Mutating an antibody Fv against a MADF domain-containing protein

The target was a MADF domain-containing protein from Acanthoscelides obtectus.

Target sequence (its residues carry no prefix): MNHLKIDTELLISAIESKNCIWDIACDEYKNRDIKNAAFLEVAAVVVHEFDRLSEKEKHETVLLIQKRWKTARDAYVRDRAKL

Starting Fv (H: for heavy, L: for light, each chain numbered sequentially): VH: EVQLVESGGGLVQPGGSLRLSCATSGFAFRYFAMSWVRQPPGKALEWLGFIRNSLSGGTTEYSASVKGRFSISRDNSQSILYLQMNTLRAEDSATYYCARLLMFLRVFNYWGQGTSVTVSS VL: DIVMTQSPSSLAVSAGEKVTMSCKSSQSLFNSKNGKNGLAWYQQKPGQSPKLLIHPASRRYSGVPDRFTGSGSGTDFTLTINGVQAEDLAVYYCKQSLNGFTFGGGTKLELK

Here is the predicted structure of the unmutated complex.
């Protein structure tokens, strides 16, 4: 059984290198295709044997990663209420 | 379990050099930034520098107090962090810690036990 | 350069008492790009390496007891221990991370 326990600190550290995911000043931030490719690279770092998953499983996994990122970002990285 | 173990400390004369090592285990070392922090006996902590993870190009930054004298490197295949210290001075005497840096949050969330460096004639 | 000033340098309290310690920065630590203050608190027990307690400013790190509370913003920050226990004997450091990293001088907590 594929257990998707994602290490939050590894996730945060992997996303740090992907400016298009988080840096609104970065030109690539506005490009959906570049952001989607970046999330696939992050998934390959944080999910064991990600490349062996089916296309459906890869898609569902990336959605989970995006959700986990939004939670971590709001808790630790950015306070939207104070912006 | 995350572990960081410093080694290579000792007694050295002023003007000398020393290389410290930090052996790491229990985490995917290559995807984390790493830092060195020192503490002179009975005094406050002082940040020395960091090295970025491999996805961010593995670049370094240093505090003004050590820039040009100290250099940080990493061996991702062995999961070892290094600190090369040159032109050592008495004020460099301290316990030296390696730490895992969560760069996005700018915090040191895991620390080694430290290794002692004494610079004395 | 950002200067971090902690006060008092030391204090002694009885177990169960409330402790408050101050950390002040020479300039605001508020980061307008992310809405967070670039401040963290670390605990260093005798003979041990530091341990992360609080970041940013008021959020407890994993495993930190509820008796530890961080507060403040801008230039003035406070760490409070509500009901000090024997294992809290340590030096407490604040650290700015807005521009480089700078630790304060520390506050040493002793038990009477």
């Amino acid at each position: 059984m594929n257990h998707l326990k994602i290490d939050t600190e590894l996730l945060i550290s992997a996303i740090e290198s992907k400016n298009c995911i988080w840096d609104i000043a970065c030109d690539e931030y506005k490009n959906r295709d570049i952001k989607n490719a970046a999330f696939l690279e992050v998934a390959a770092v944080v999910v064991h044997e990600f490349d062996r998953l089916s296309e459906k499983e890869k898609h569902e996994t990336v959605l989970l990663i995006q959700k986990r990122w939004k939670t971590a970002r709001d808790a630790y990285v950015r306070d939207r209420a104070k912006l | 379990e995350v572990q960081l173990v410093e080694s290579g400390g000792g007694l050295v004369q002023p003007g000398g050099s020393l290389r410290l090592s930090c052996a790491t285990s229990g985490f995917a070392f290559r995807y984390f930034a790493m830092s060195w922090v020192r503490q002179p006996p009975g005094k406050a902590l002082e940040w020395l520098g960091f090295i970025r993870n491999s996805l961010s190009g593995g670049t370094t930054e240093y505090s003004a107090s050590v820039k040009g004298r100290f250099s940080i490197s990493r061996d991702n295949s062995q999961s070892i962090l290094y600190l090369q210290m040159n032109t050592l001075r008495a004020e460099d005497s301290a316990t030296y810690y390696c730490a895992r840096l969560l760069m996005f949050l700018r915090v040191f969330n895991y620390w080694g036990q430290g290794t002692s460096v004494t610079v004395s004639s | 350069d950002i200067v971090m000033t902690q006060s008092p340098s030391s204090l002694a309290v009885s177990a169960g008492e409330k402790v408050t310690m101050s950390c002040k920065s020479s300039q605001s630590l508020f980061n307008s790009k992310n809405g967070k203050n670039g401040l963290a608190w670390y605990q260093q027990k005798p003979g041990q390496s530091p341990k992360l307690l609080i970041h940013p400013a008021s959020r407890r790190y994993s495993g930190v007891p509820d008796r530890f509370t961080g507060s403040g913003s801008g230039t003035d920050f406070t760490l409070t221990i509500n009901g000090v226990q024997a294992e809290d004997l340590a030096v407490y450091y604040c650290k700015q991370s807005l521009n480089g990293f700078t630790f304060g001088g520390g506050t040493k907590l002793e038990l009477k």

All structures and binding outcomes here were predicted by computer, and none was measured in an assay.

1. H:A28Y+H:Y31R+L:S32G was made on the starting Fv, the first template. In CDR-H1, H:A28 grazed L10, while H:Y31 lay against L10 and V45 and made a backbone hydrogen bond to S13. L:S32 brushed L83. Computed binding went down sharply, and the variant was dropped. The model could not place it reliably. A charged arginine may have suited the hydrophobic L10/V45 patch poorly, though the other mutations could also have been responsible.

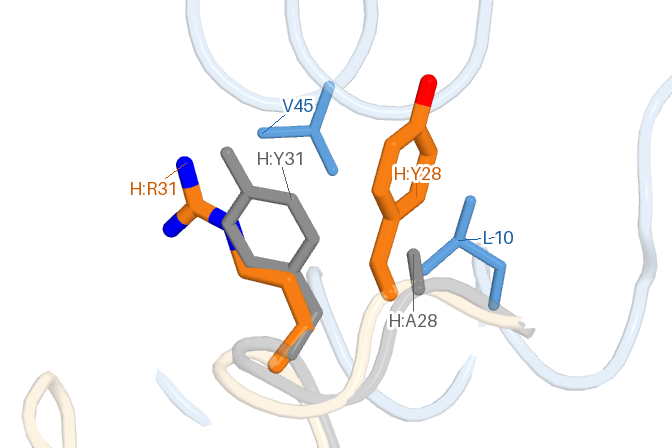
H:Y31R and H:A28Y near L10 and V45, with old side chains gray, new ones orange and target residues blue. Here and below, any dashes link polar atoms that lie close in one sampled model; only those that persist from model to model count as bonds in the text.

2. H:L102M+H:F104L changed CDR-H3, where H:L102 rested against E9 and H:F104 contacted I12, E16, W22, W69 and V77. The modelled interaction got stronger, and this became the template. H:M102 reached I12 as well as E9, and H:L104 traded V77 for I15. In CDR-H2, H:N53 gained a hydrogen bond to E16 and H:L55 met A14. A flexible methionine and a smaller leucine probably fitted the hydrophobic surface around I12 more closely, although their shares could not be separated.

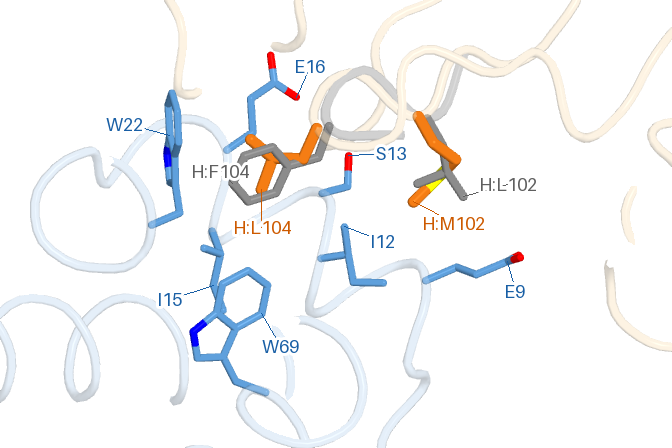
H:F104L and H:L102M with E9, I12, I15, E16, W22 and W69.

3. H:F32H+H:M102R replaced the CDR-H1 phenylalanine that covered E9, L10 and S13, and the methionine lying on E9 and I12. The result was a large predicted loss, with no dependable binding geometry, and the template stayed. Arginine beside a glutamate might look attractive, but both old side chains also covered hydrophobic residues, which more polar replacements would presumably do less well.

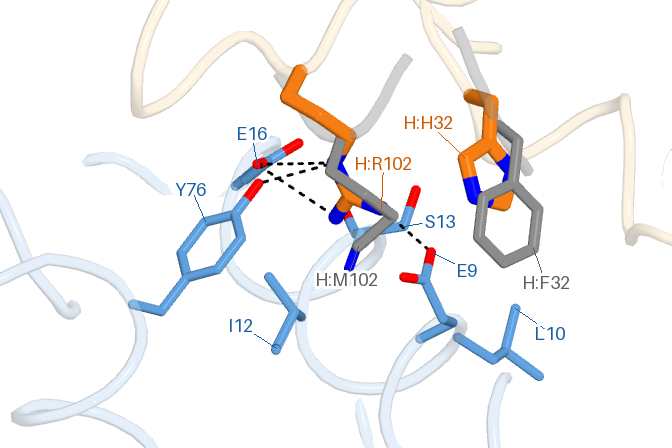
H:M102R and H:F32H with E9, L10, I12 and S13.

4. H:R100Y+L:Y61N altered two partners of E9: H:R100 in CDR-H3 formed a salt bridge with it, and L:Y61 in CDR-L2 a hydrogen bond. By the model, this variant was far less likely to bind, and it was discarded. Its position on the target was uncertain. Tyrosine carries no positive charge and asparagine has a short reach, so the E9 carboxylate probably lost much of its support.

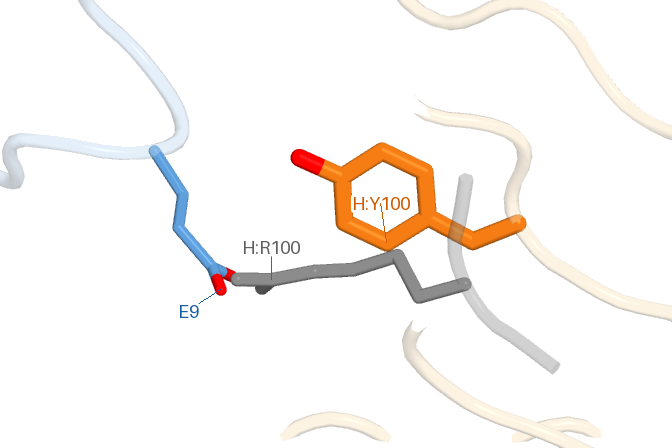
H:R100Y beside E9.

5. H:R100I+L:H55N paired another replacement of the arginine bridging to E9 with a change at a framework histidine that skimmed Y76. It was predicted to diminish binding severely and was not kept. Again no trustworthy complex emerged. Isoleucine offers a carboxylate neither charge nor hydrogen bonds. Loss of the salt bridge was the common thread with variant 4, making it the likely cause, though neither variant tested it alone.

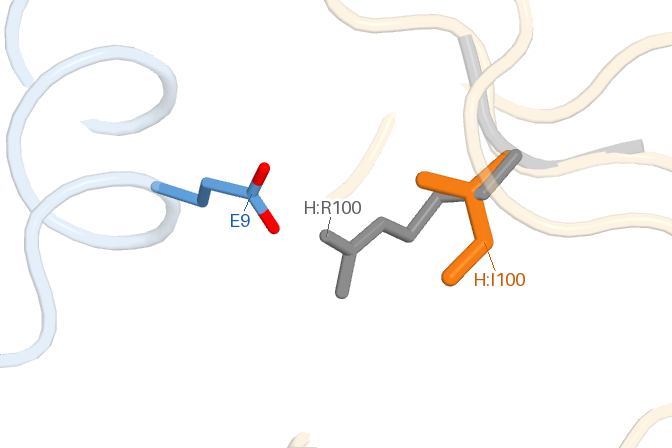
H:R100I beside E9, superimposed on the template's pose.

6. In H:S56A+L:K33R+L:Y61W, the old H:S56 lightly touched E16 and S17, L:K33 in CDR-L1 grazed I24, and L:Y61 hydrogen-bonded to E9. Computed binding was essentially unchanged, so the template stood. H:A56 remained peripheral, L:R33 formed a salt bridge with D23, and L:W61 gave up the E9 bond to lie against Y76. Either the gains offset the loss, or that hydrogen bond mattered little.

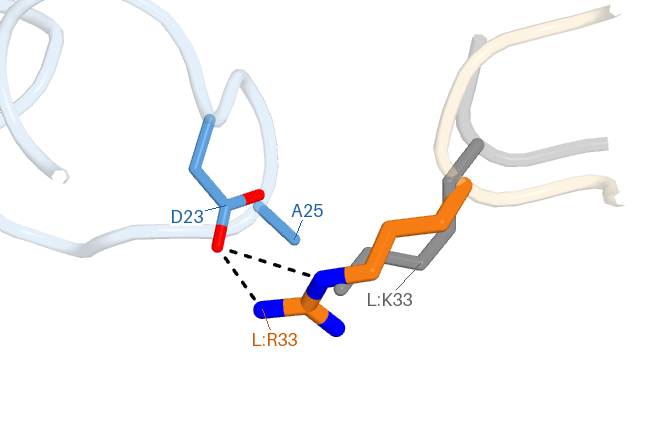
L:K33R with D23 and A25.

7. H:F32W+H:L104F enlarged the ring over E9, L10 and S13, and restored phenylalanine where leucine contacted I12, I15, E16, W22 and W69. The modelled interaction got weaker, and the variant was set aside. H:W32 found no new partners. H:F104 added V77, and the light chain picked up contacts with R78 and E9, but H:N53 lost its bond to E16. The extra bulk may have fitted less comfortably, even while touching more of the target.

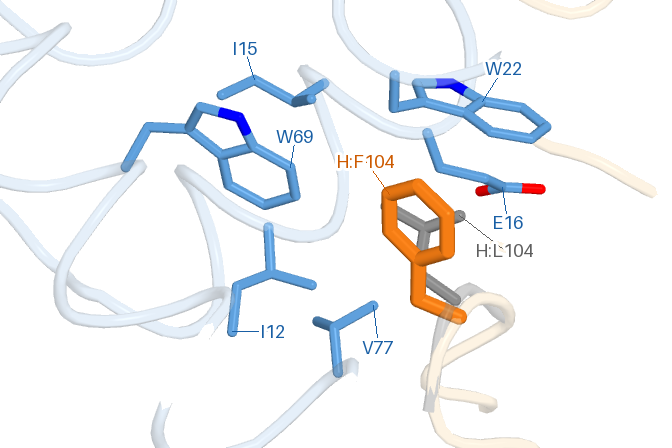
H:L104F with I12, I15, E16, W22, W69 and V77.

8. H:A28K+L:S32P+L:N34R changed positions that did little in the template. H:A28 grazed L10, L:S32 had no consistent partner, and L:N34 only brushed R78, D79 and L83. The combination was predicted to boost binding and became the new template. H:K28 lay along L10 and hydrogen-bonded to the V45 backbone. L:R34 bonded to the V77 backbone, rested against R78 and paired main chain to main chain with D79. L:P32 stayed off the target, and L:K36 lost contact with V77. Long side chains with hydrogen-bond donors at their tips probably helped by reaching backbone carbonyls, but no mutation could be credited individually.

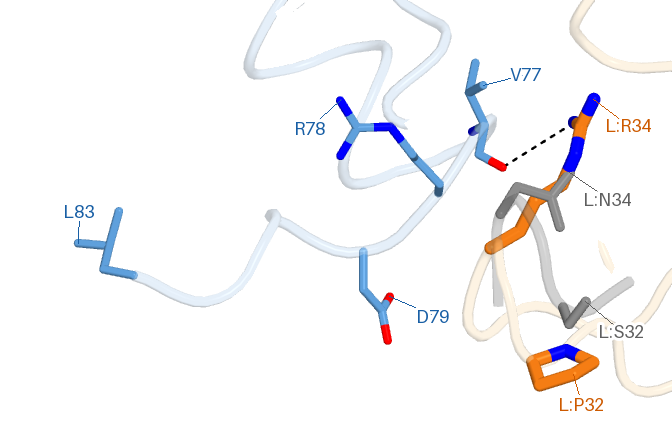
L:N34R and L:S32P with V77, R78, D79 and L83.

9. H:M102Y+L:K36N replaced the methionine on E9 and I12, and a CDR-L1 lysine that bonded to the D74 backbone, lay against R78 and formed a salt bridge with D79. Computed binding went down, and the template was retained. H:Y102 kept both partners and hydrogen-bonded to E9, while L:N36 bonded only to the V77 backbone. Despite new contacts elsewhere with V45, D23 and I24, H:L104 lost I15 and E16, and H:L105 lost I12. Looser CDR-H3 packing and the missing salt bridge likely outweighed the additions.

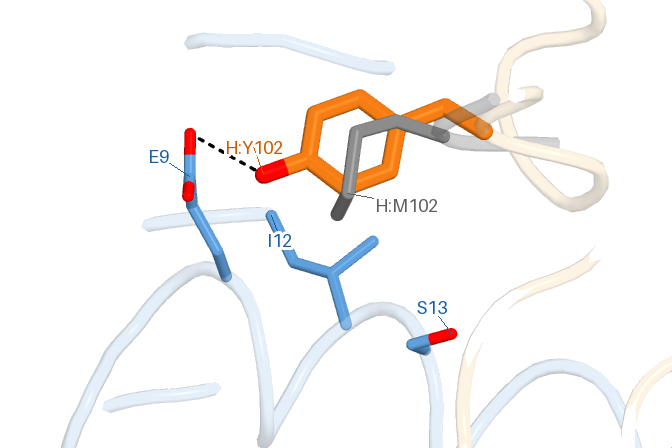
H:M102Y with E9, I12 and S13.

10. H:F32S+L:P56M+L:Y61M exchanged the ring over E9, L10 and S13, a CDR-L2 proline resting on Y76, and the tyrosine bonded to E9. A steep predicted loss ruled it out. The model settled on no reliable arrangement. Serine would leave most of the phenylalanine's space empty, and removing proline could have loosened CDR-L2, so there was more than one plausible cause.

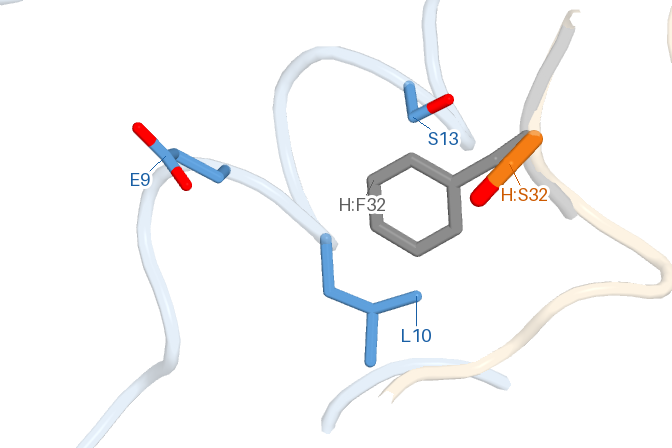
H:F32S with E9, L10 and S13, superimposed on the template's pose.

11. H:Y110S+L:G35I+L:R59K involved H:Y110, which skimmed E9, L:G35, which skimmed D79, and L:R59 in CDR-L2, which lay against A75 and Y76 and bonded to the A75 backbone. Predicted binding held about level, and nothing was carried forward. H:S110 had no lasting contact, and L:K59 kept only its packing against A75. L:I35 met I24 and R78 and made a main-chain bond with D79, which also gained contacts from L:K36 and L:N37. The closer CDR-L1 fit may have compensated for the losses.

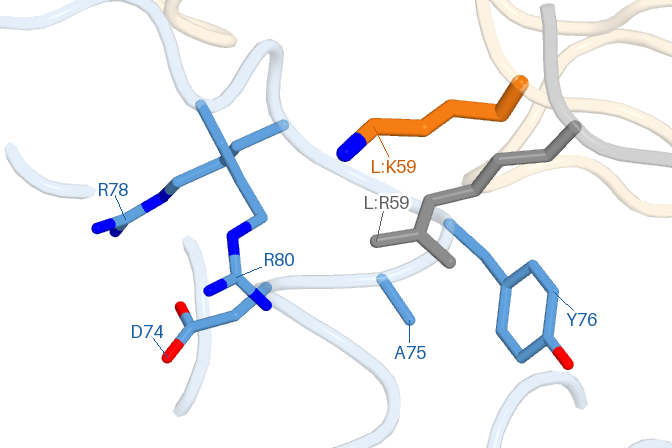
L:R59K with D74, A75, Y76, R78 and R80.

12. H:L104F+L:R34N+L:H55Y changed the leucine in the patch around I12, W22 and W69, the arginine engaging V77 through D79, and the histidine now resting on Y76. The model rated this variant less likely to bind, so it was dropped. H:F104 again added V77, L:N34 kept R78 without the hydrogen bonds, and L:Y55 stayed on Y76. Together with variants 2 and 7, this suggested a preference for leucine over phenylalanine at H:104, though other mutations were present each time.

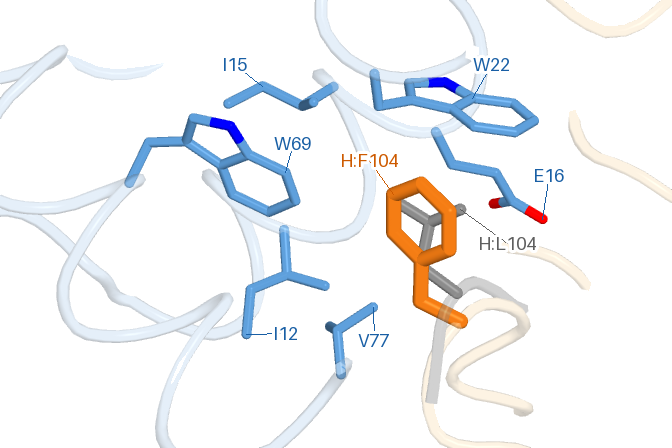
H:L104F among I12, I15, E16, W22, W69 and V77.

13. H:K28R+L:R34H swapped the lysine contacting L10 and the V45 backbone, and the arginine holding V77, R78 and D79. The modelled interaction was about as strong as before, and the template remained. H:R28 reproduced the lysine's contacts, as might be expected of another long, basic side chain. L:H34 left its old partners for W22. The hydrogen bonds at L:34 thus appeared replaceable, perhaps by contact between the rings.

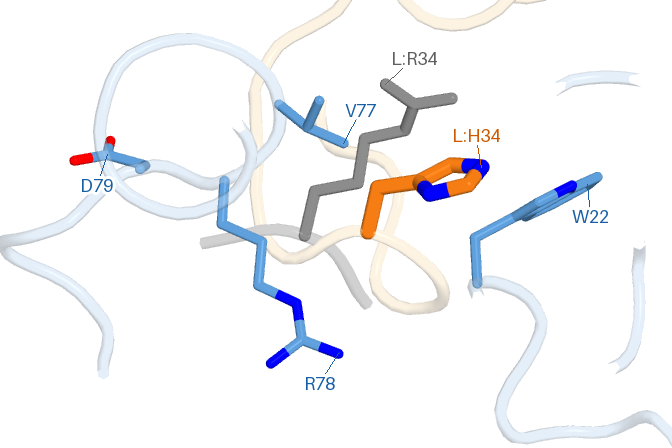
L:R34H with W22, V77, R78 and D79.

14. H:S56F+H:L105M+L:G35T changed the serine at the fringe of E16 and S17, the CDR-H3 leucine against I12 and Y76, and the glycine near D79. It gave a predicted loss and was not adopted. H:F56 made fuller contact with E16 and S17, H:M105 kept the leucine's partners, and L:T35 still only grazed D79. These contacts did not explain the decline.

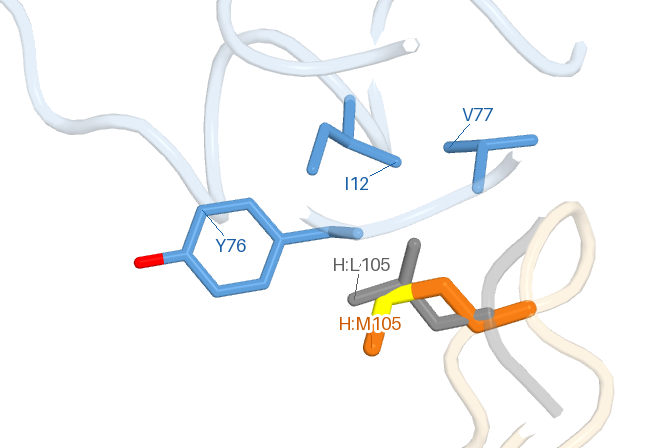
H:L105M with I12, Y76 and V77.

15. H:L104P+L:R59W replaced the leucine contacting I12, I15, E16, W22 and W69, and the arginine on A75 and Y76. Computed binding fell a long way, leaving the template in place. The Fv shifted on the target. H:P104 retained only I12 and E16, L:W59 moved to T8, I12 and A72, and L:Y61 lost its bond to E9, while L:K33 picked up D23. Proline was probably too short and constrained to fill the hydrophobic patch, and the bulky tryptophan may have encouraged the shift.

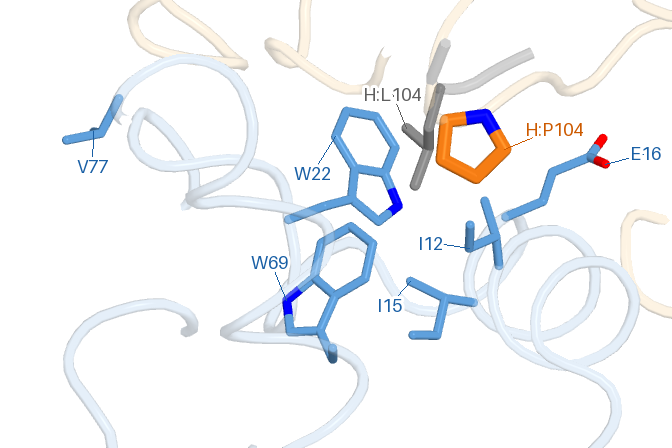
H:L104P with I12, I15, E16, W22, W69 and V77.

16. H:M102V+L:R59D shortened the methionine spanning E9 and I12, and reversed the charge of the arginine on A75 and Y76. This was predicted to diminish binding and was rejected. H:V102 reached only I12, and L:D59 just brushed A75 and R80. H:Y31 lost its backbone bond to S13, although L:K36 regained V77. Both replacements seemed to lack reach, and an aspartate side chain cannot donate a hydrogen bond to a backbone carbonyl.

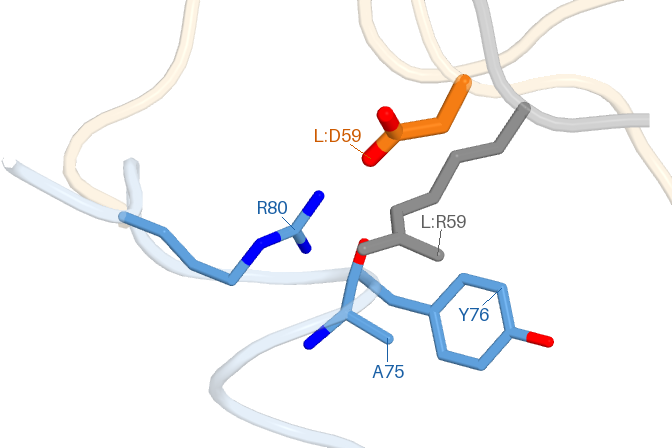
L:R59D with A75, Y76 and R80.

17. H:M102A+L:R34I took away the methionine on E9 and I12 and the arginine along V77 to D79. The modelled interaction got much weaker, and the template was kept. H:A102 merely grazed E16, and L:I34 turned to W22. CDR-H3 gained backbone bonds to E16 and a bond from H:Y110 to E9, but H:L104 lost I15, H:L105 lost I12 and H:N109 lost its bond to E9. Since a similar move to W22 was tolerated in variant 13, the space left by alanine was the likelier cause.

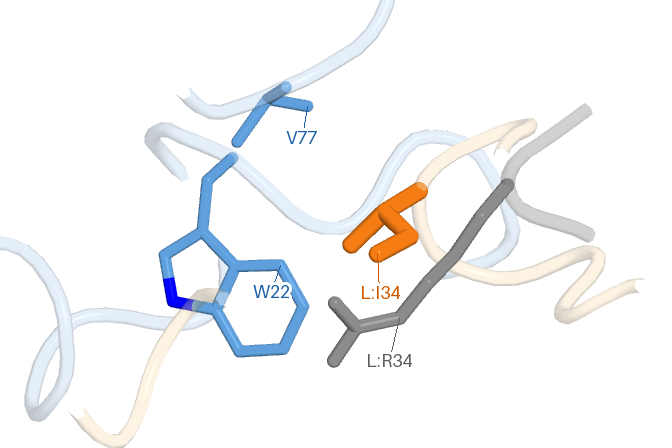
L:R34I with W22 and V77, the template superimposed on the variant's pose.

18. H:L55I+L:G35S altered a CDR-H2 leucine that lightly touched S17 and the glycine that lightly touched D79. There was no appreciable predicted gain or loss, so the template stayed. H:I55 and L:S35 each sat more closely against the same partner. Such small additions at the rim probably buried too little surface to matter.

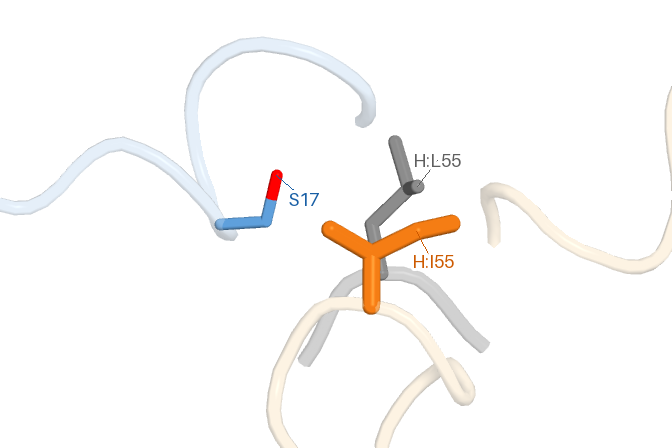
H:L55I beside S17.

The best design overall was variant 8, which differed from the start by H:A28K+H:L102M+H:F104L+L:S32P+L:N34R. It was predicted to bind more strongly than the starting Fv, and its interface was modelled with confidence.

Final sequence: VH: EVQLVESGGGLVQPGGSLRLSCATSGFKFRYFAMSWVRQPPGKALEWLGFIRNSLSGGTTEYSASVKGRFSISRDNSQSILYLQMNTLRAEDSATYYCARLMMLLRVFNYWGQGTSVTVSS VL: DIVMTQSPSSLAVSAGEKVTMSCKSSQSLFNPKRGKNGLAWYQQKPGQSPKLLIHPASRRYSGVPDRFTGSGSGTDFTLTINGVQAEDLAVYYCKQSLNGFTFGGGTKLELK

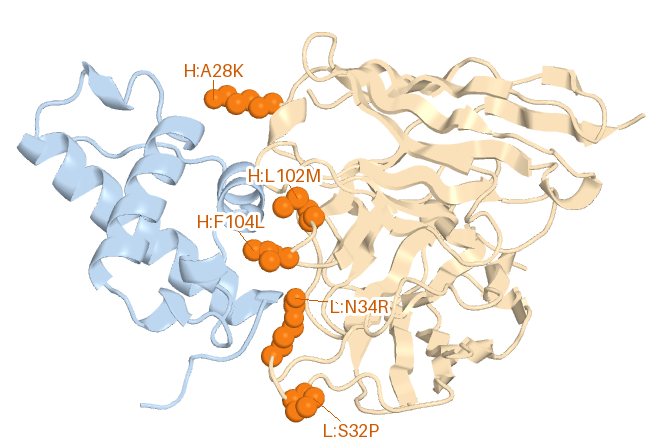
The whole final complex, with the target pale blue, the Fv pale orange and side chains that differ from the start as orange spheres.

Most of what this target wanted had to be inferred from combined mutations. At the centre, the predictions favored arginine at H:100 to pair with E9, supported by H:N109 and the more replaceable L:Y61. Around I12, they favored medium-sized aliphatic side chains: methionine at H:102, leucine at H:104 reaching I15, W22 and W69, and leucine at H:105 reaching Y76. Over L10, S13 and V45, they favored the aromatic H:Y31 and H:F32, with lysine or arginine at H:28.

Along D74 to D79, the predictions favored long, basic side chains able to reach backbone carbonyls or the aspartate, namely L:R34, L:K36 and L:R59. Histidine at L:34 and lysine at L:59 appeared in variants with unchanged computed binding. The changes to avoid, by the model, were removing the charge at H:100, putting smaller or more polar residues at H:32, shrinking or enlarging H:102 or H:104, and placing an acid or a bulky ring at L:59. Extra contacts at the rim did not by themselves bring a predicted gain.